Student: The target is PduA, a propanediol utilization protein from Eubacteriales: MGKAYGFFEIPSVTAAVVAVDIMCKTADVQFVTWEKKLGGRLVTIIIRGDVSAVAQAIEAAEQNGIKKPVSTVVIPSPHEEILRIINTSVNKVV

The starting antibody Fv is: VH: EVQLVESGGGLVQPGGSLRLSCAASGYTSDLSLSNWVRQAPGKGLEWVGDIELDYGFTNYNQNFKDRFTISRDKSKNTAYLQMNSLRAEDTAVYYCARRLLFPRPGELPYYWGQGTLVTVSS VL: DIQMTQSPSSLSASVGDRVTITCRASESLTAGTFIFLNWFQQKPGKAPKLLIYSASNLQSGVPSRFSGSGSGTDFTLTISSLQPEDFATYYCHQNGGPQRAFGQGTKVEIK

Co-folded model of the target and the binder:
């Protein structure tokens, strides 16, 4: 299996920061962005990497984070198209 | 409730073009993947391609990639299928299907439209 | 590309029978706990409907007589006691790669 996005939804900004740190230290994944919802009480983290690396990162954050995620999703996707999308999204998110 | 409505189908001659639309009503919030799936008469389901509506990343069935292009207009919650160089074997019902990545309470993870018929005939 | 082979292509069964449909992928659809295999039901003249996602998770509102199992490359949809409303065509679907694909379908006919 090739490249993928991972989506990790978690119920606080503090928990999201810890989760991103675990993900990036556990596997060869790139933090893409996050989207804060409900005034920061719900955060969706987006990462990118090989499908297996994304799965490993998400599982490690589930097991070792300070809070459990609300939901997680992995979407396999082509490499080149993902890179263009990532750059556009960074300009839209603080 | 979320509803999906396909439009733009009809009769077209070989070599012609059509653009299909898939508009959501009842608003699908946050991250969703819009799929195009077709079904020729008496045949099974064939995935055509998909697009993620917020970020615009796409995936295509390689059999159609040179002739079909998927796009979206996020502000209208609408996905499009541009079909060019149409052939008789492209005759099918074209469905859109919307996967919600994080469905809210009361929402389903998948919704399907009713389908729109495309007929390619001389 | 991940090829999907679904078996059988059709079957006839009586109300109350246990029905098993299989789906085989040319590559693993499992990455850790993630399984990229779904099951859809389609009745004549209707759009498909999701039954099972991630191989074994029953979609809300789907009767408990439907179940899914499997991992890796081999997957099974089971209907424990066939009902008249289960007359339909069933499709497995993989989204484990950028080339998503459906199986060929299994038409279930009631005797």
């Amino acid at each position: 299996m090739g490249k993928a996005y991972g989506f990790f939804e978690i119920p606080s900004v503090t928990a999201a920061v810890v989760a991103v740190d675990i993900m990036c230290k556990t596997a060869d994944v790139q933090f893409v962005t996050w989207e804060k919802k409900l005034g920061g009480r719900l955060v969706t983290i987006i990462i990118r990497g090989d499908v297996s690396a994304v799965a490993q990162a998400i599982e490690a954050a589930e097991q070792n984070g300070i809070k459990k995620p609300v939901s997680t999703v992995v979407i396999p996707s082509p490499h080149e198209e993902i890179l263009r999308i990532i750059n556009t999204s960074v300009n839209k998110v603080v | 409730e979320v509803q999906l409505v396909e439009s733009g189908g009809g009769l077209v001659q070989p070599g012609g073009s059509l653009r299909l639309s898939c508009a959501a009503s009842g608003y699908t919030s946050d991250l969703s993947l819009s799929n195009w799936v077709r079904q020729a008469p008496g045949k099974g389901l064939e995935w055509v391609g998909d697009i993620e509506l917020d970020y615009g990343f796409t995936n295509y069935n390689q059999n159609f990639k040179d002739r079909f292009t998927i796009s979206r207009d996020k502000s209208k919650n609408t996905a499009y299928l541009q079909m060019n160089s149409l052939r008789a074997e492209d005759t099918a019902v074209y469905y859109c299907a919307r996967r919600l990545l994080f469905p809210r309470p009361g929402e389903l993870p998948y919704y399907w439209g009713q389908g729109t018929l495309v007929t390619v005939s001389s | 590309d991940i090829q999907m082979t679904q078996s059988p292509s059709s079957l006839s069964a009586s109300v109350g029978d246990r029905v098993t449909i299989t789906c085989r992928a040319s590559e693993s659809l499992t990455a850790g706990t993630f399984i990229f295999l779904n099951w859809f039901q389609q009745k004549p003249g209707k759009a498909p409907k999701l039954l099972i996602y991630s191989a074994s998770n029953l979609q809300s509102g789907v009767p408990s007589r439907f179940s899914g199992s499997g991992s890796g490359t081999d997957f099974t949809l089971t209907i424990s006691s066939l009902q008249p409303e289960d007359f339909a065509t069933y499709y497995c679907h993989q989204n484990g790669g950028p080339q998503r694909a459906f199986g060929q379908g299994t038409k279930v006919e009631i005797k």

How does it sit?

Tutor: Structures and binding effects here are computed estimates, not measurements. Numbering is sequential along each chain; residues marked HC or LC belong to the antibody's heavy or light chain, and the rest to PduA.

HC Leu31, Phe57, Leu101 and Phe102 cover a strand surface that includes Phe7, Val73 and Ile75. Nearby, HC Asp30 and Asp54 lie close to the like-charged Glu35. LC Phe34 and Phe36 flank Val74, while LC Thr33 hydrogen-bonds to helical Glu59.

Student: Which way does affinity shift with HC phenylalanine 57 to aspartate plus HC asparagine 59 to phenylalanine?

Tutor: Sharply downward, by prediction. In CDR-H2, HC Phe57 rests on Tyr5 and Ile75, and HC Asn59 on Pro78. The mutant has no reliable pose, perhaps because aspartate brings charge to a nonpolar patch.

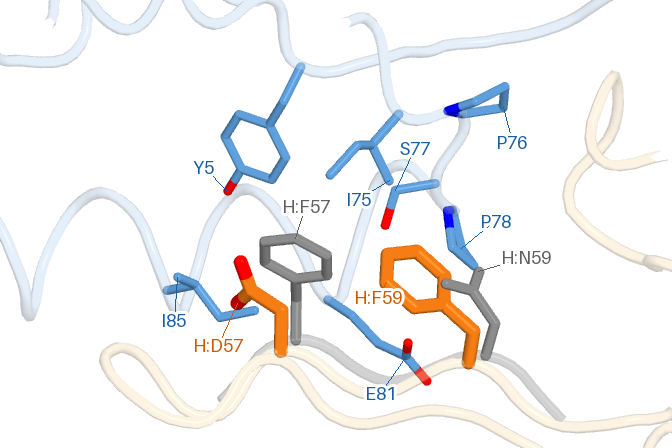
HC phenylalanine 57 to aspartate and asparagine 59 to phenylalanine, overlaid on the earlier pose near Tyr5, Ile75 and Pro78, with old side chains gray, new ones orange and target residues blue. Each close-up shows one of several predicted models, with close polar atoms joined by dashes; the description keeps to bonds found in a majority of the models.

Student: Any benefit from HC phenylalanine 57 to tryptophan with HC leucine 101 to phenylalanine?

Tutor: None; a large predicted liability. Both original residues touch Ile75, and HC Leu101 also meets Phe7 and Val73. The pose becomes uncertain, so two larger side chains may overcrowd this patch.

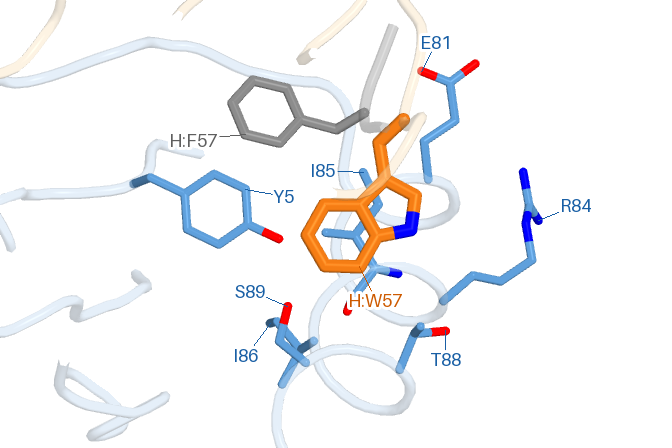
HC phenylalanine 57 to tryptophan, overlaid near Tyr5 and Ile85.

Student: How does LC serine 28 to threonine with LC glycine 97 to isoleucine compare with the current lead?

Tutor: It is expected to bind far more weakly. The originals only graze Met1 and Pro76, respectively, which hardly explains why no clear pose emerges. CDR-L3 may need glycine's flexibility.

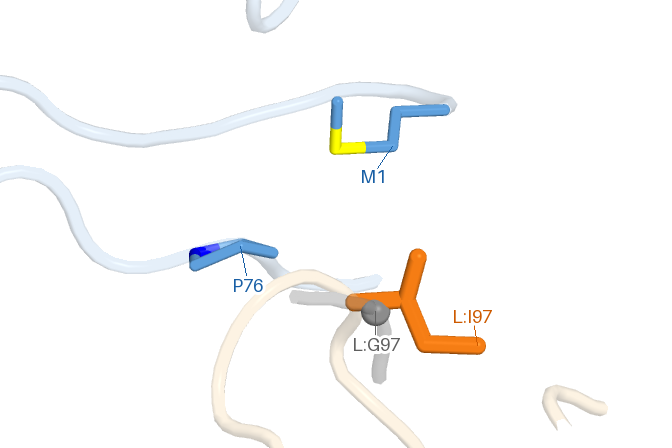
LC glycine 97 to isoleucine, overlaid near Met1 and Pro76.

Student: What is the impact of HC glycine 56 to leucine with LC glycine 96 to isoleucine?

Tutor: Most likely very negative. HC Gly56 has no lasting contact, and LC Gly96 brushes Met1 and Pro76. The mutant cannot be placed reliably; bulky replacements could distort either loop.

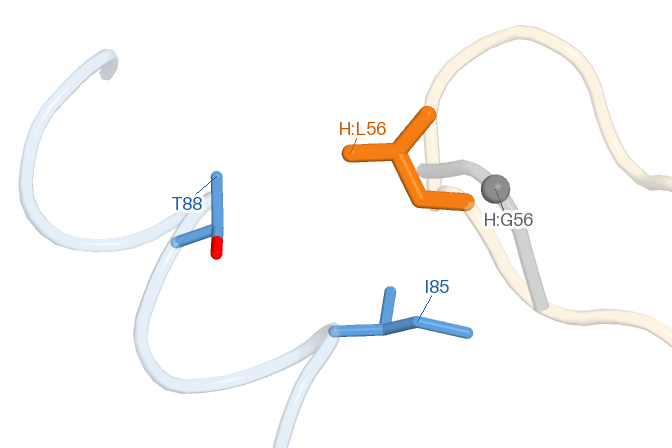
HC glycine 56 to leucine, overlaid near Ile85 and Thr88.

Student: Would HC tyrosine 55 to arginine with LC asparagine 95 to aspartate disrupt binding?

Tutor: Yes, severely, the predictions say. HC Tyr55 hydrogen-bonds to Glu35 and leans on Ile46, while LC Asn95 skims Pro76. Arginine might pair with Glu35 but is a poor partner for isoleucine, and no convincing pose remains.

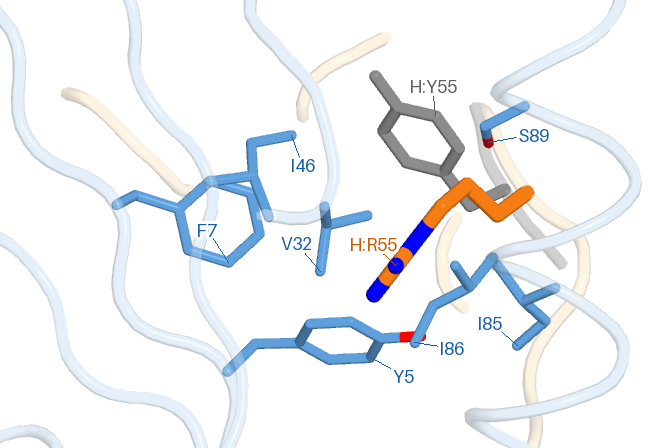
HC tyrosine 55 to arginine, overlaid near Phe7 and Ile46.

Student: Is binding worse or better with HC proline 103 to isoleucine and LC asparagine 95 to tyrosine?

Tutor: Much worse, as modelled. HC Pro103 has no steady contact and LC Asn95 very little, so contacts don't explain the unresolved pose. Proline may brace CDR-H3.

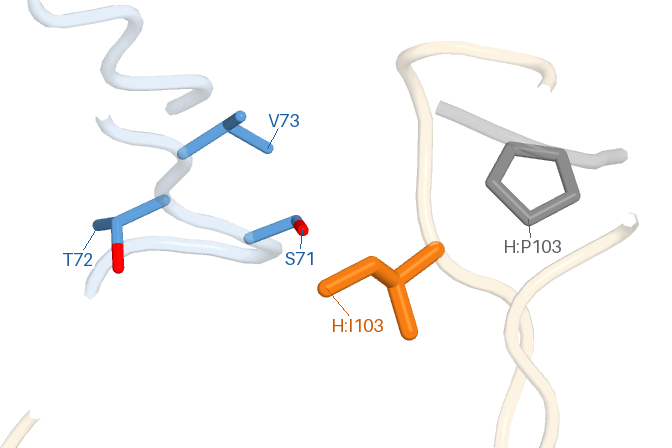
HC proline 103 to isoleucine, overlaid near Ser71, Thr72 and Val73.

Student: Where does affinity go with HC aspartate 30 to leucine plus LC alanine 31 to leucine?

Tutor: It likely drops steeply, and the pose is doubtful. Leucine cannot keep HC Asp30's salt bridge to Lys37. LC Ala31 sits lightly against Met1, Val51, Ala55 and Glu59, where room may be scarce.

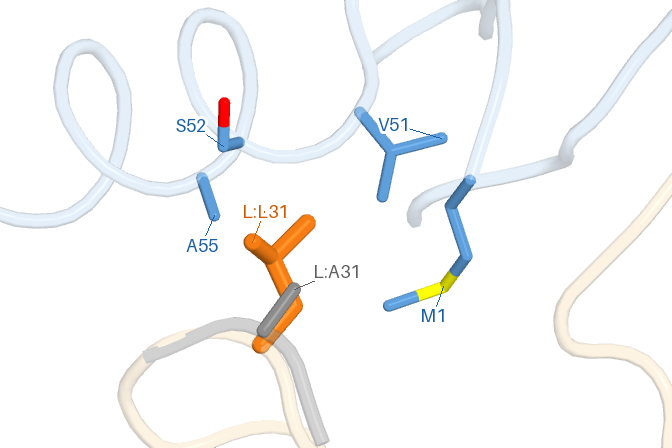
LC alanine 31 to leucine, overlaid near Met1, Val51 and Ala55.

Student: Does HC tyrosine 55 to phenylalanine with HC leucine 100 to aspartate help?

Tutor: No, the predicted penalty is large, with no dependable pose. Phenylalanine lacks the hydroxyl that bonds to Glu35. HC Leu100 makes no steady target contact, but a charge there could unsettle CDR-H3. Either might be responsible.

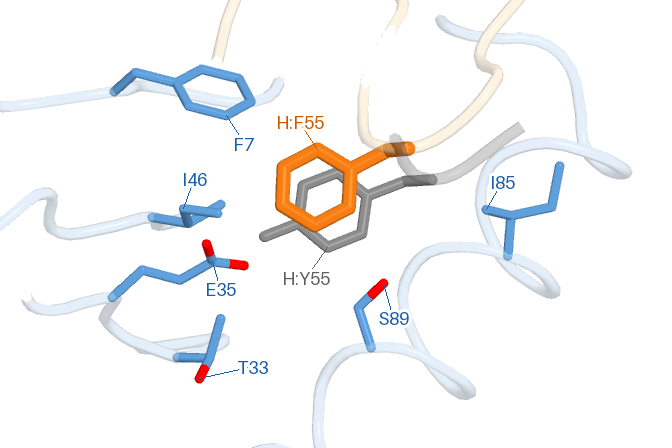
HC tyrosine 55 to phenylalanine, near Glu35 and Ile46.

Student: How does the mutant with HC tyrosine 55 to histidine and LC arginine 100 to leucine bind?

Tutor: Far more weakly than the current lead, by prediction, and its placement is unclear. Histidine offers Ile46 a smaller, more polar ring, and leucine cannot reproduce LC Arg100's hydrogen bond to the Pro76 backbone.

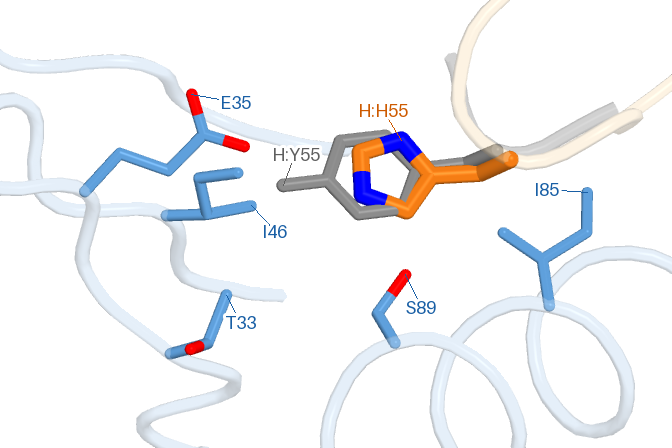
HC tyrosine 55 to histidine, overlaid near Glu35 and Ile46.

Student: How would you describe HC tyrosine 55 to phenylalanine with LC threonine 33 to serine?

Tutor: Positive, most likely; this becomes the current lead. HC Phe55 gives up the Glu35 hydrogen bond but keeps Ile46 and adds Ile82, neighbors that suit a nonpolar ring. LC Ser33 retains both hydrogen bonds to Glu59, with less packing. Elsewhere, HC Asn59 bonds to Ser77, and HC Arg104 forms a salt bridge with Glu9, though it also nears the like-charged Lys37.

Neither substitution can claim sole credit, but HC Asp100 now looks the likelier culprit in the earlier HC Phe55 mutant.

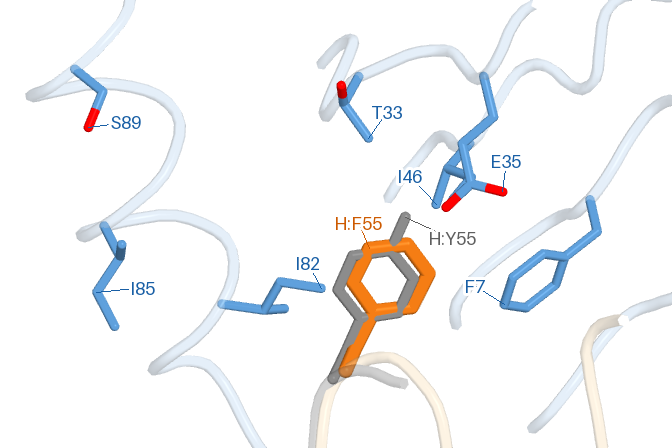
HC tyrosine 55 to phenylalanine, near Glu35, Ile46 and Ile82.

Student: Would HC aspartate 30 to tryptophan with HC aspartate 54 to tyrosine disturb binding?

Tutor: No, it enhances predicted binding, and both carry into the current lead. HC Trp30 trades the Lys37 salt bridge for packing against Glu35, Lys37 and Thr44. HC Tyr54 replaces a negative charge beside Glu35 with a hydrogen bond and packing. HC Arg104 also no longer crowds Lys37. Broad, neutral rings plausibly suit this patch of mixed charges.

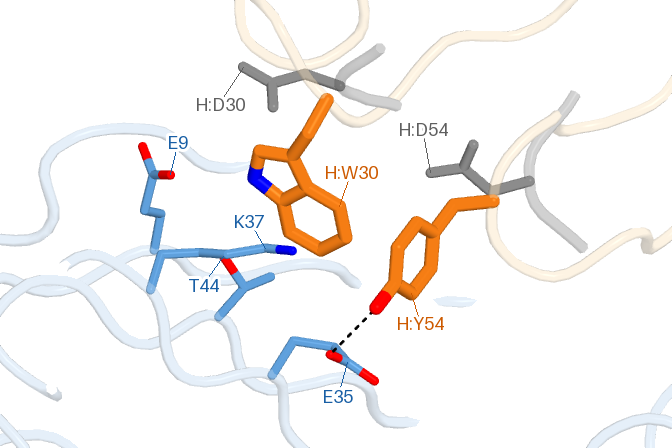
HC aspartate 30 to tryptophan and aspartate 54 to tyrosine, near Glu35, Lys37 and Thr44.

Student: Better or worse with HC tyrosine 54 to aspartate and HC leucine 100 to aspartate?

Tutor: Far worse, as computed. Position 54 loses its hold on Glu35, and the salt bridge from HC Arg104 to Glu9 disappears. Position 100 has no steady target contact either way, so any harm from it is probably indirect.

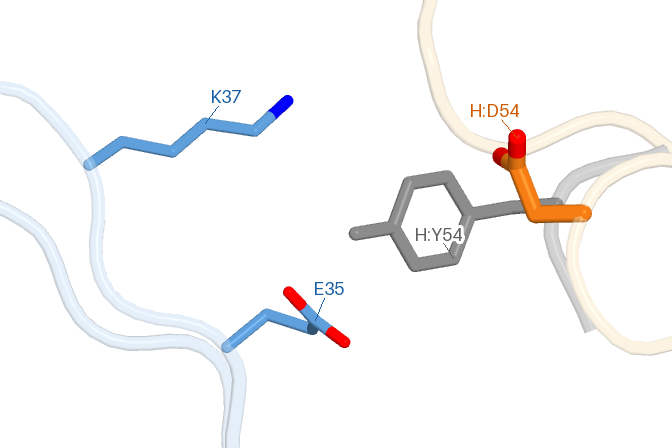
HC tyrosine 54 to aspartate, near Glu35 and Lys37.

Student: Which way does LC alanine 31 to proline with LC glycine 97 to glutamate move affinity?

Tutor: Likely a long way down, leaving no trustworthy pose. LC Ala31 lightly touches Met1 and the helix carrying Val51, and LC Gly97 grazes Pro76. Both substitutions restrict the backbone, which may reshape these loops.

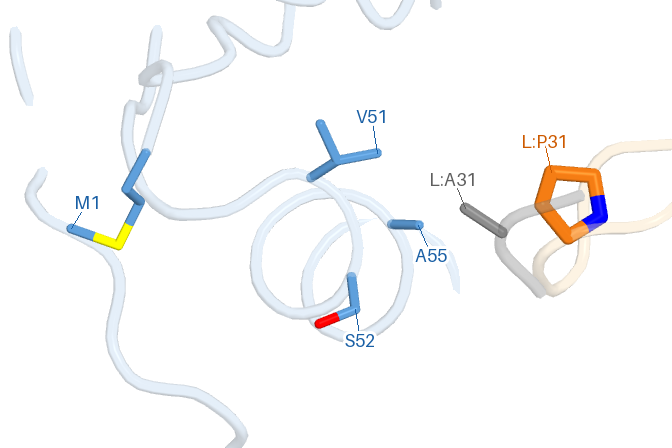
LC alanine 31 to proline, near Val51, Ser52 and Ala55.

Student: Any gain from HC tryptophan 30 to threonine with HC phenylalanine 55 to histidine?

Tutor: None; the modelled loss is large. HC Thr30 only brushes Lys37, surrendering tryptophan's broad coverage. HC His55 hydrogen-bonds to Glu35 and keeps Ile46, but loses the packing that HC Phe55 has with Phe7 and Glu35 in the current lead. HC Leu101 picks up Phe7, apparently too little compensation.

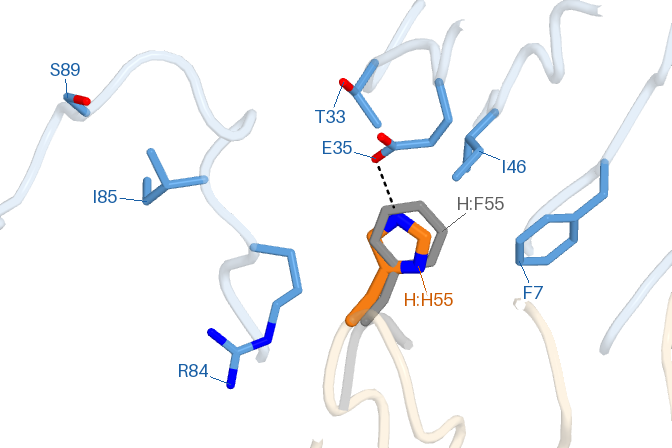
HC phenylalanine 55 to histidine, near Phe7, Glu35 and Ile46.

Student: How does HC phenylalanine 57 to leucine with LC glycine 96 to arginine compare?

Tutor: Predicted binding is much weaker, without a settled pose. HC Phe57 now spans Tyr5, Phe7, Ile75 and Ile85, a pocket leucine may underfill. Arginine may also be too bulky where LC Gly96 skims Met1 and Pro76.

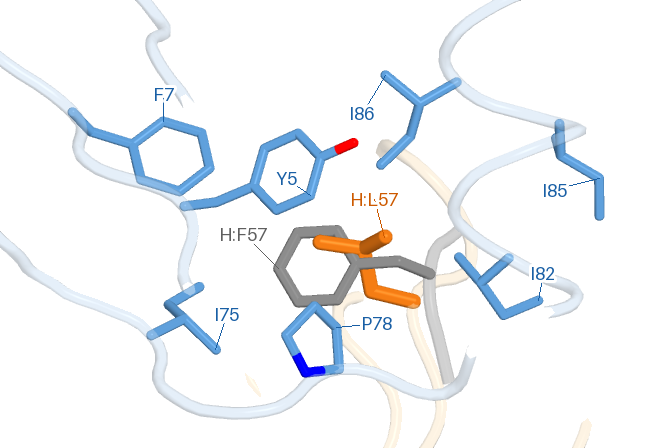
HC phenylalanine 57 to leucine, near Tyr5, Phe7, Ile75 and Ile85.

Student: What is the effect of HC asparagine 59 to leucine with HC phenylalanine 102 to tryptophan?

Tutor: Negative, most likely. HC Leu59 still meets Pro78, and HC Trp102 keeps Phe7, Glu9, Thr44 and Ser71 through Val73. HC Tyr54 gains a hydrogen bond to Lys37 and LC Ala31 settles against Val51, while HC Trp30 slips off Glu35. These contacts don't clearly explain the decline.

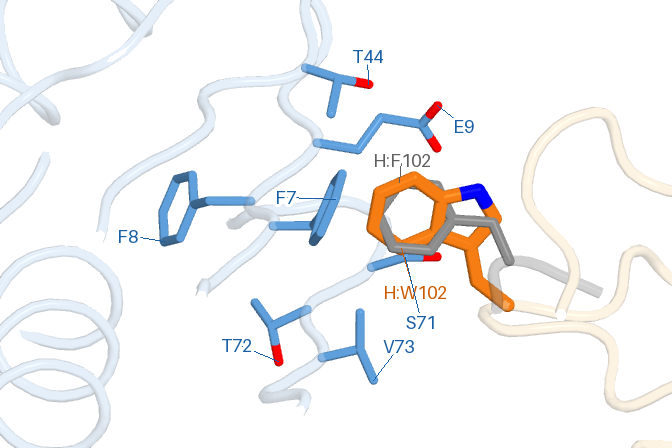
HC phenylalanine 102 to tryptophan, near Phe7, Glu9, Thr44 and Val73.

Student: Which design is best overall?

Tutor: The one with HC Trp30, Tyr54 and Phe55 plus LC Ser33. Its predicted binding is far better than the start's, though confidence in the interface is moderate: VH: EVQLVESGGGLVQPGGSLRLSCAASGYTSWLSLSNWVRQAPGKGLEWVGDIELYFGFTNYNQNFKDRFTISRDKSKNTAYLQMNSLRAEDTAVYYCARRLLFPRPGELPYYWGQGTLVTVSS VL: DIQMTQSPSSLSASVGDRVTITCRASESLTAGSFIFLNWFQQKPGKAPKLLIYSASNLQSGVPSRFSGSGSGTDFTLTISSLQPEDFATYYCHQNGGPQRAFGQGTKVEIK

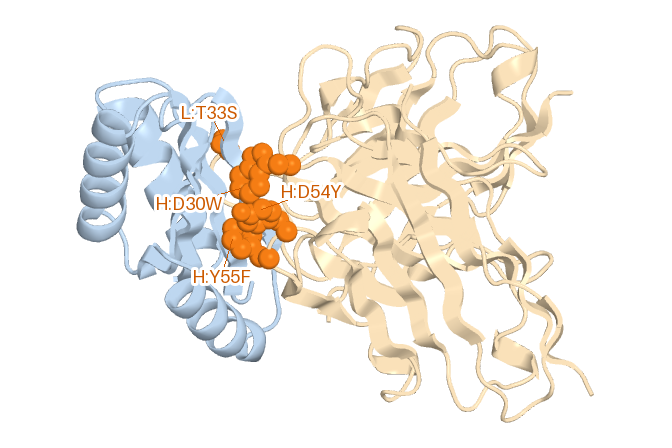
The final complex, with PduA pale blue, the antibody pale orange and substituted side chains as orange spheres.

Student: So what does PduA want from a binder?

Tutor: The predictions favor nonpolar coverage of the strands around Phe7, using HC Leu31, Phe55, Phe57, Leu101 and Phe102, with LC Phe34 and Phe36 around Val74. Near Glu35 and Lys37, they prefer neutral aromatics at HC 30 and 54 to aspartates. The favored design also keeps polar anchors: LC Ser33 to Glu59, HC Arg104 to Glu9, HC Thr58 to Glu81 and LC Arg100 to the Pro76 backbone.

They discourage aspartate at HC 100, arginine or histidine at HC 55, resizing the central hydrophobic residues, and replacing the loop glycines, HC Pro103 or LC Ala31. Since substitutions come in pairs, each single-position lesson remains an inference.